Our target is the small subunit of molybdopterin converting factor from Chloracidobacterium, and our binder is a nanobody. The site is mostly a surface of strands, bordered by loops and a little helix.

Here is the target sequence: MAVTIELSSVYLPLTDNQRAVTVEATTVGEALRKLTEKYTKLSKEIYNGRGLRQPSVSIYVNSRDINTLDDINTRLENGDVVTVVPSVGWKRPYGTI

And here is the starting nanobody: ELQLVESGGGLVQAGGSLTVSCAASGDVSNIYAMGWSRQAPGKERELVAEIFRSGVIFYADTVKGRFTISRDNAKNTLYLQMNSLKPEDTAMYYCAAPERRRSGTDTVHWGQGTQVTVSG

A model of the two together, with the target as the first chain:
């Protein structure tokens, strides 16, 4: 499935000025893995040191927050748009939820 | 060839409201998001709000609940409605839009900015 990942402008320094990337993926998790394999500096913004998704990043499929879906297991269809944005103020101290 | 023109800035009392606008003209076919950034004197430019073609919206923590971003797609115009303004919101407000280039590298287009000054 060909899907487009659209990134907030805050991530431009980490993606060589690419804000939209097309990948082949069937789940959100696969799409994010392929994105971060291409742009390894972005990995630390999306994942913590244990490989879990950072709470400081919000992910949408089209217009729906994946927290209301199956999170990284949310299935994708051809032409879907995955949107990656900061959750709250770009970064949250690790002591906030 | 894409042009962004901000307007609506001005002087307002603390606690007041103001709406700034950004008119986009030219070739808008490759614009998938638009946003507002601001820069106060001596500070780095910071993203305030961003709206994607999909309807996804981001707000910086410092403005969430007080500012509303919206877009009129028929007019290619972006708005930022600012309520409960604080002196800390004083800044030059810039409209920005990423454009996908044929080379595959996006370029961010910026407007000239509109000054918002909050007194009190």
């Amino acid at each position: 499935m060909a899907v487009t990942i659209e990134l907030s402008s805050v991530y431009l320094p980490l993606t060589d000025n690419q804000r939209a990337v097309t990948v082949e993926a069937t789940t959100v998790g696969e799409a994010l893995r392929k994105l971060t394999e291409k742009y390894t500096k972005l990995s630390k913004e999306i994942y913590n040191g244990r490989g879990l998704r950072q709470p400081s990043v919000s992910i949408y499929v089209n217009s729906r927050d994946i927290n209301t879906l199956d999170d990284i297991n949310t299935r994708l269809e051809n032409g879907d748009v995955v949107t990656v944005v900061p959750s709250v103020g770009w970064k949250r101290p690790y002591g906030t939820i | 060839e894409l042009q962004l023109v901000e307007s609506g800035g001005g002087l307002v009392q603390a606690g007041g409201s103001l709406t700034v606008s950004c008119a986009a003209s030219g070739d808008v076919s490759n614009i998938y998001a638009m946003g507002w950034s601001r820069q106060a004197p001596g500070k780095e430019r910071e993203l305030v709000a961003e709206i994607f073609r999909s309807g996804v919206i981001f707000y910086a923590d410092t403005v969430k609940g007080r500012f509303t971003i919206s877009r009129d797609n028929a007019k290619n115009t972006l708005y930022l409605q600012m309520n409960s303004l604080k002196p800390e919101d004083t800044a030059m407000y810039y409209c920005a839009a990423p454009e996908r280039r044929r080379s595959g590298t996006d370029t961010v287009h910026w407007g000239q900015g509109t000054q918002v000054t909050v007194s009190g």

We number each chain sequentially, without an antibody scheme. Every structure and effect on binding here comes from a structure prediction model, so take them as plausible estimates rather than measurements.

At the start, the binder's CDR2 lies across the target's strands around E6, Y60 and T83, while CDR1 and CDR3 meet the target's R19 and A20. Each step makes one mutation in the best nanobody so far, which we call the template.

## Step 1: Y32P

We begin in CDR1 with Y32P, which ranks about level with the template. The tyrosine rests against the target's E6, R19 and A20, whereas proline only grazes E6. The binder's F52 picks up a contact with the target's S8, which may offset some of the loss. We keep tyrosine.

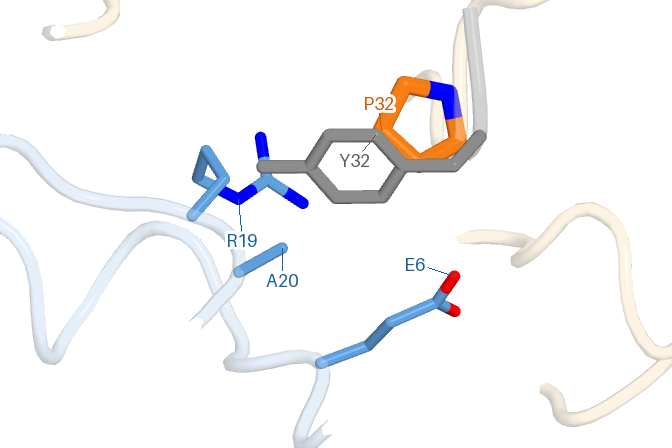
Y32P is shown with the old side chain in gray, the new one in orange, and the target's E6, R19 and A20 in blue. Each close-up shows one of several predicted models, with close polar atoms joined by dashes; some don't hold up in repeat predictions, and the text doesn't count them.

## Step 2: F52Y

In CDR2, F52Y scores far below the template. Phenylalanine sits among the target's strand residues E6, L7, T83 and V85, and with tyrosine the complex cannot be placed reliably. The only addition is a hydroxyl, so we suspect this spot lacks the room or a hydrogen-bond partner for it. Phenylalanine stays.

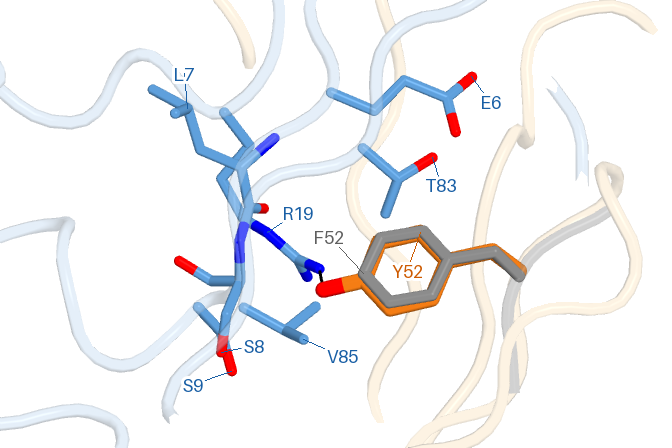
F52Y appears among target residues including E6, L7, T83 and V85.

## Step 3: D106N

Moving to CDR3, D106N leaves predicted binding essentially unchanged. Aspartate hydrogen-bonds to the target's backbone at R19 and A20. Asparagine bonds to that backbone at N17 instead, and lies against the target's Q18 and R19. The negative charge seems dispensable when another polar group can reach the backbone, but with no gain we keep the template.

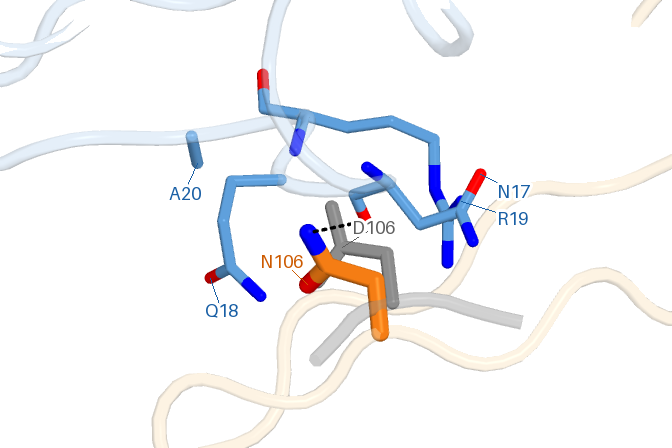
D106N lies beside the target's N17, Q18, R19 and A20.

## Step 4: V56R

With V56R in CDR2, the modelled interaction gets much weaker. Valine nestles against the target's Y60 and T83, while the arginine variant has no dependable docked arrangement. A long, charged side chain is probably a poor substitute for a compact nonpolar one against that ring. We stay with valine.

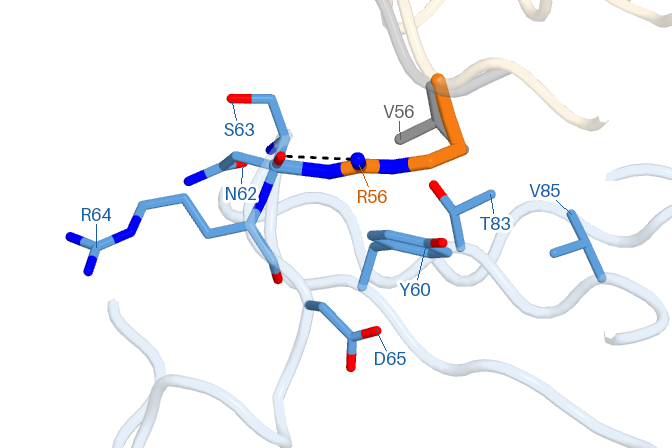
V56R is drawn with target residues including Y60, R64, D65 and T83.

## Step 5: S54I

S54I, also in CDR2, ranks lower than the template. Serine makes a hydrogen bond to the backbone of the target's loop residue N62. Isoleucine's side chain cannot make that bond, which may explain the drop, though its complex is too uncertain to inspect. We set it aside.

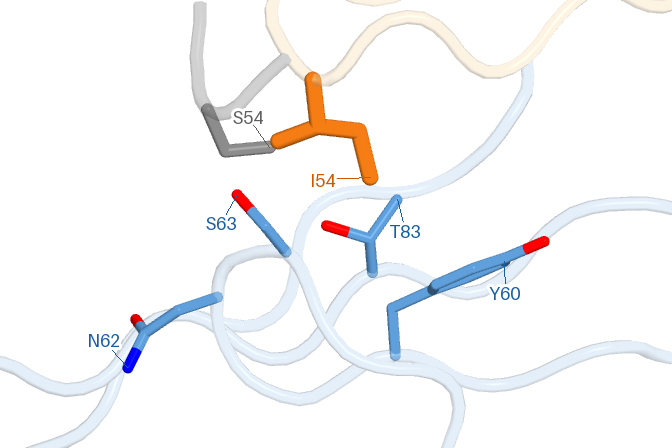
S54I is shown near the target's Y60, N62, S63 and T83.

## Step 6: S54T

At the same position, S54T is predicted to bind more tightly. Threonine keeps serine's hydrogen bond to the target's N62 backbone and adds close contact with N62 and V81. Alongside isoleucine, this suggests that a little extra bulk helps as long as the hydroxyl remains. S54T goes into the template.

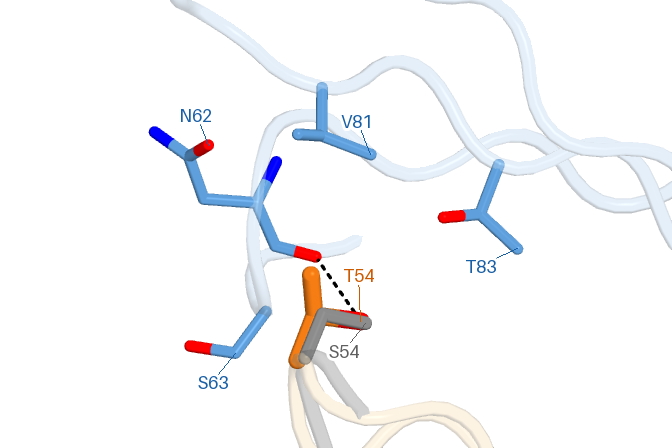
S54T sits next to the target's N62, S63, V81 and T83.

## Step 7: D106E

Back in CDR3, D106E scores above the template. Glutamate bonds to the target's backbone at R19 and A20, just as aspartate does. Elsewhere, the binder's E50 settles against the target's S8, and the binder's R100 loses its packing against the target's A20. The longer side chain may reach the backbone more comfortably, but the contacts give no clear reason. We carry D106E forward.

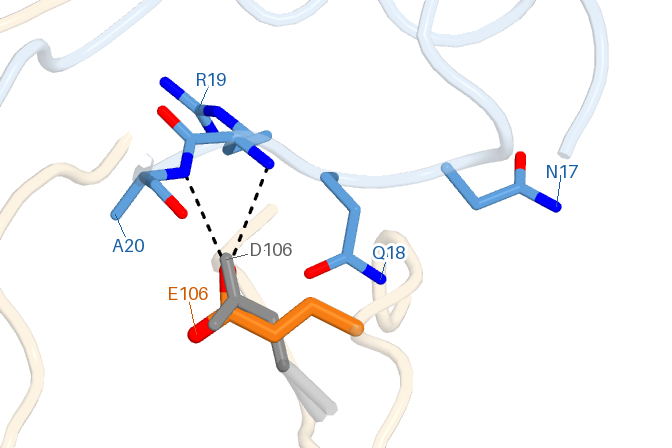
D106E is seen along the target's stretch from N17 to A20.

## Step 8: Y32F

Y32F makes no real difference to the ranking. Phenylalanine covers the same target residues as tyrosine, E6, R19 and A20, so the hydroxyl appears to contribute little. The nanobody shifts, and its R100 gains a hydrogen bond to the target's T22 while its D61 leaves the target's V88. The template keeps tyrosine.

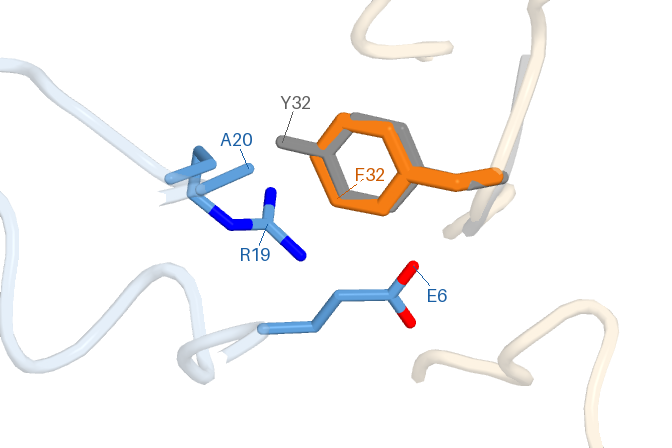
Y32F faces the target's E6, R19 and A20.

## Step 9: P98A

With P98A in CDR3, the modelled interaction gets stronger. Neither proline nor alanine does more than brush the target's R19, so we look elsewhere. The nanobody repositions: its R100 hydrogen-bonds to the target's T22, and its R100 and E106 both close in on the target's A20.

Removing proline's rigid ring may let the loop settle better. However, Y32F brings similar contacts without a gain, so they cannot be the whole explanation. P98A joins the template.

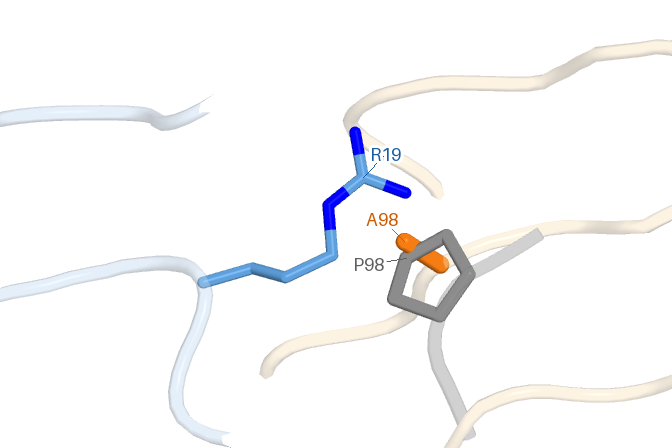
P98A is shown with the target's R19.

## Step 10: V56T

V56T is predicted to bind much more weakly. Threonine has nearly valine's shape and touches the same target residues, Y60 and T83, so the contacts alone do not explain this. Chemically, a methyl has become a hydroxyl, and the likely cost is burying a polar group without a partner. We retain valine.

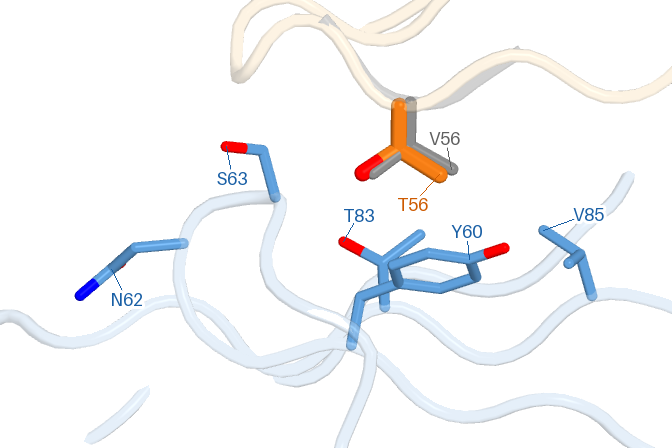
V56T appears with the target's Y60, T83 and their neighbours.

## Step 11: Y32H

Returning to CDR1, Y32H ranks far lower. In this template, tyrosine lies against the target's E6 and A20. Histidine gains a hydrogen bond to E6 but gives up A20, and the binder's E106 loses its bond to the target's R19 backbone. A new hydrogen bond need not be a net benefit, and this polar ring may unsettle the contacts around it. Tyrosine remains.

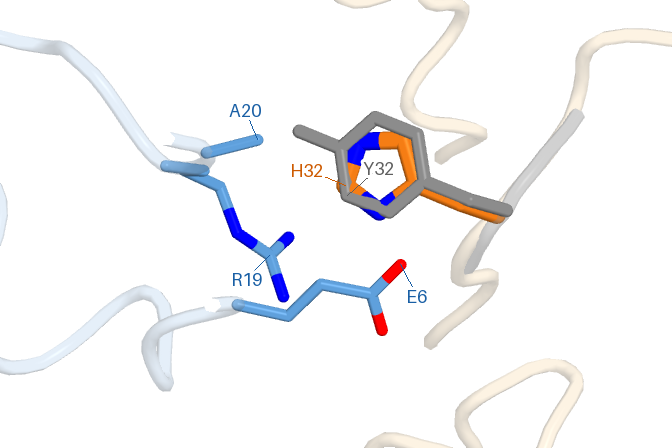
Y32H is drawn beside the target's E6, R19 and A20.

## Step 12: V56Y

V56Y scores well below the template, a large drop. Where valine fits against the target's Y60 and T83, tyrosine leaves us without a trustworthy model of the complex. The simplest inference is that an aromatic ring is too big for this space. The template is unchanged.

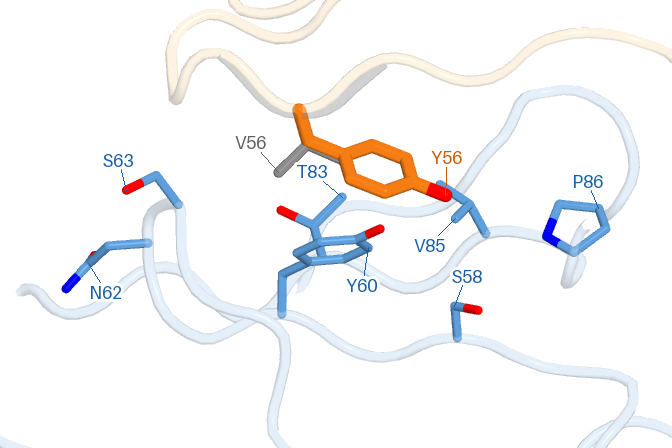
V56Y is laid onto the earlier design's pose, near target residues including Y60, T83 and V85.

## Step 13: E106V

For E106V, predicted binding is far worse. Valine still touches the target's R19 and A20, but it loses glutamate's hydrogen bonds to their backbone. Aspartate, asparagine and glutamate all bond to this stretch of the target, which suggests that a polar tip matters more here than contact alone. We keep glutamate.

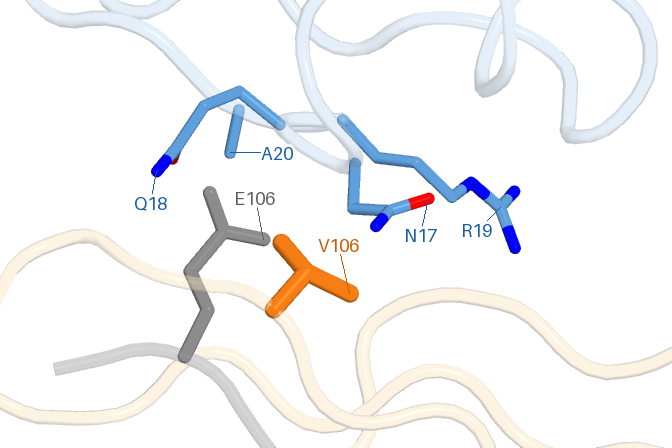
E106V is shown alongside the target's N17, Q18, R19 and A20.

## Step 14: Y32K

Y32K makes the modelled interaction much weaker. Lysine gives up tyrosine's packing against the target's E6 and A20, and scarcely reaches E6 despite their opposite charges. The binder's T54 and E106 also lose their bonds to the target's backbone at N62 and R19, respectively.

Since proline is tolerated, although in an earlier template, losing the ring is unlikely to be the whole story. More plausibly, this position dislikes strongly polar or positive side chains, perhaps because the target's R19 is close by. We leave lysine behind.

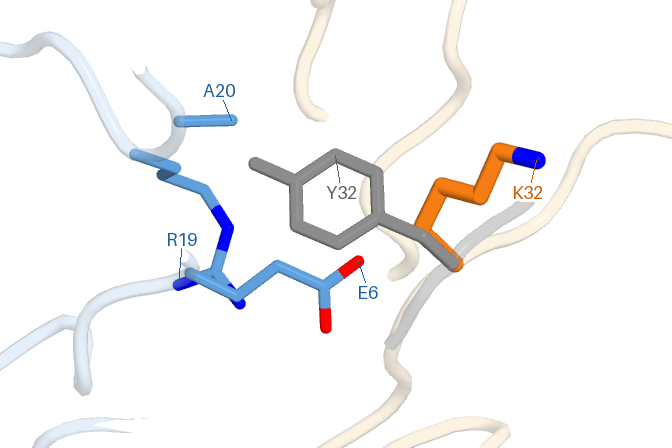
Y32K appears near the target's E6, R19 and A20.

## Step 15: E50R

In CDR2, E50R ranks far below the template. Glutamate hydrogen-bonds to the target's S8 and S9, including the S9 backbone, and forms a salt bridge with the target's R19. With arginine, no convincing binding arrangement emerges. Reversing the charge probably breaks that network and sets one positive group against another. Glutamate stays.

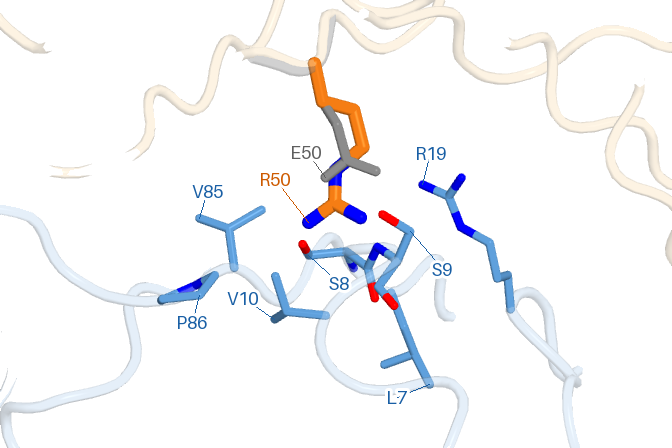
E50R is overlaid on the earlier design's pose, with target residues including S8, S9 and R19.

## Step 16: A33Y

In CDR1, A33Y is predicted to bind better. Alanine hardly reaches the target's R19, whereas tyrosine lies against it and hydrogen-bonds to the target's S9. The binder's framework residue L47 also comes up against that serine.

There is a price. The target's R19 loses its salt bridge to the binder's E50 and its backbone bond to the binder's E106, and the binder's F52 parts from the target's V85. Filling the space with a ring that can also hydrogen-bond apparently outweighs those losses. We add A33Y to the template.

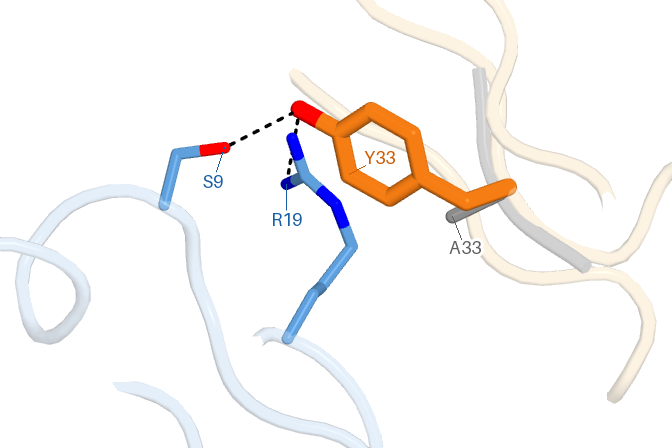
A33Y is shown with the target's S9 and R19.

## Step 17: V56I

V56I scores on a par with the template. Isoleucine keeps valine's contacts with the target's Y60 and T83 and extends to S63 and V85, with no clear benefit. Set beside arginine, threonine and tyrosine, it suggests that this position needs a modestly sized aliphatic side chain. We keep valine.

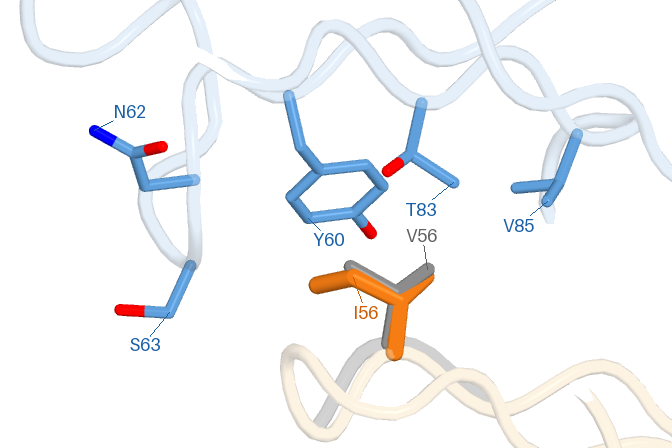
V56I sits among the target's Y60, N62, S63, T83 and V85.

## The resulting design

The best design of the series carries A33Y, S54T, P98A and D106E. It ranks far above the start, and its interface is predicted with confidence.

Here is its sequence: ELQLVESGGGLVQAGGSLTVSCAASGDVSNIYYMGWSRQAPGKERELVAEIFRTGVIFYADTVKGRFTISRDNAKNTLYLQMNSLKPEDTAMYYCAAAERRRSGTETVHWGQGTQVTVSG

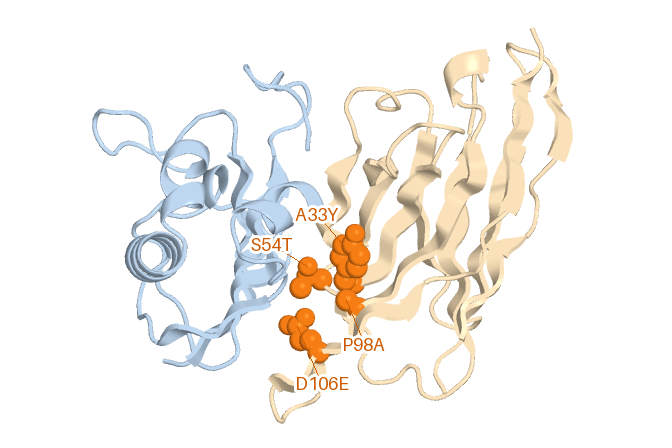
The whole final complex shows the target in pale blue and the binder in pale orange, with side chains that differ from the start as orange spheres.

So what does this target want from a binder? In CDR2, the predictions favor a close, nonpolar fit to the target's strands: phenylalanine at binder position 52 and valine or isoleucine at 56, with the untested F58 resting on the target's V85 and P86. Beside these, they favor glutamate at 50 for the target's S8 and S9, and threonine at 54 for its N62 backbone.

Around the target's R19 and A20, they favor tyrosine at binder position 33 and a largely nonpolar side chain at 32. In CDR3 they prefer alanine to proline at 98, with R100 reaching the target's T22. At binder position 106 they favor a hydrogen-bonding side chain, with glutamate the best of those tried, although it is not among the final model's main contacts.

The choices to avoid in the binder, by these predictions, are histidine or lysine at 32, a reversed charge at 50, an added hydroxyl at 52, a purely nonpolar side chain at 54 or 106, and anything polar or bulky at 56.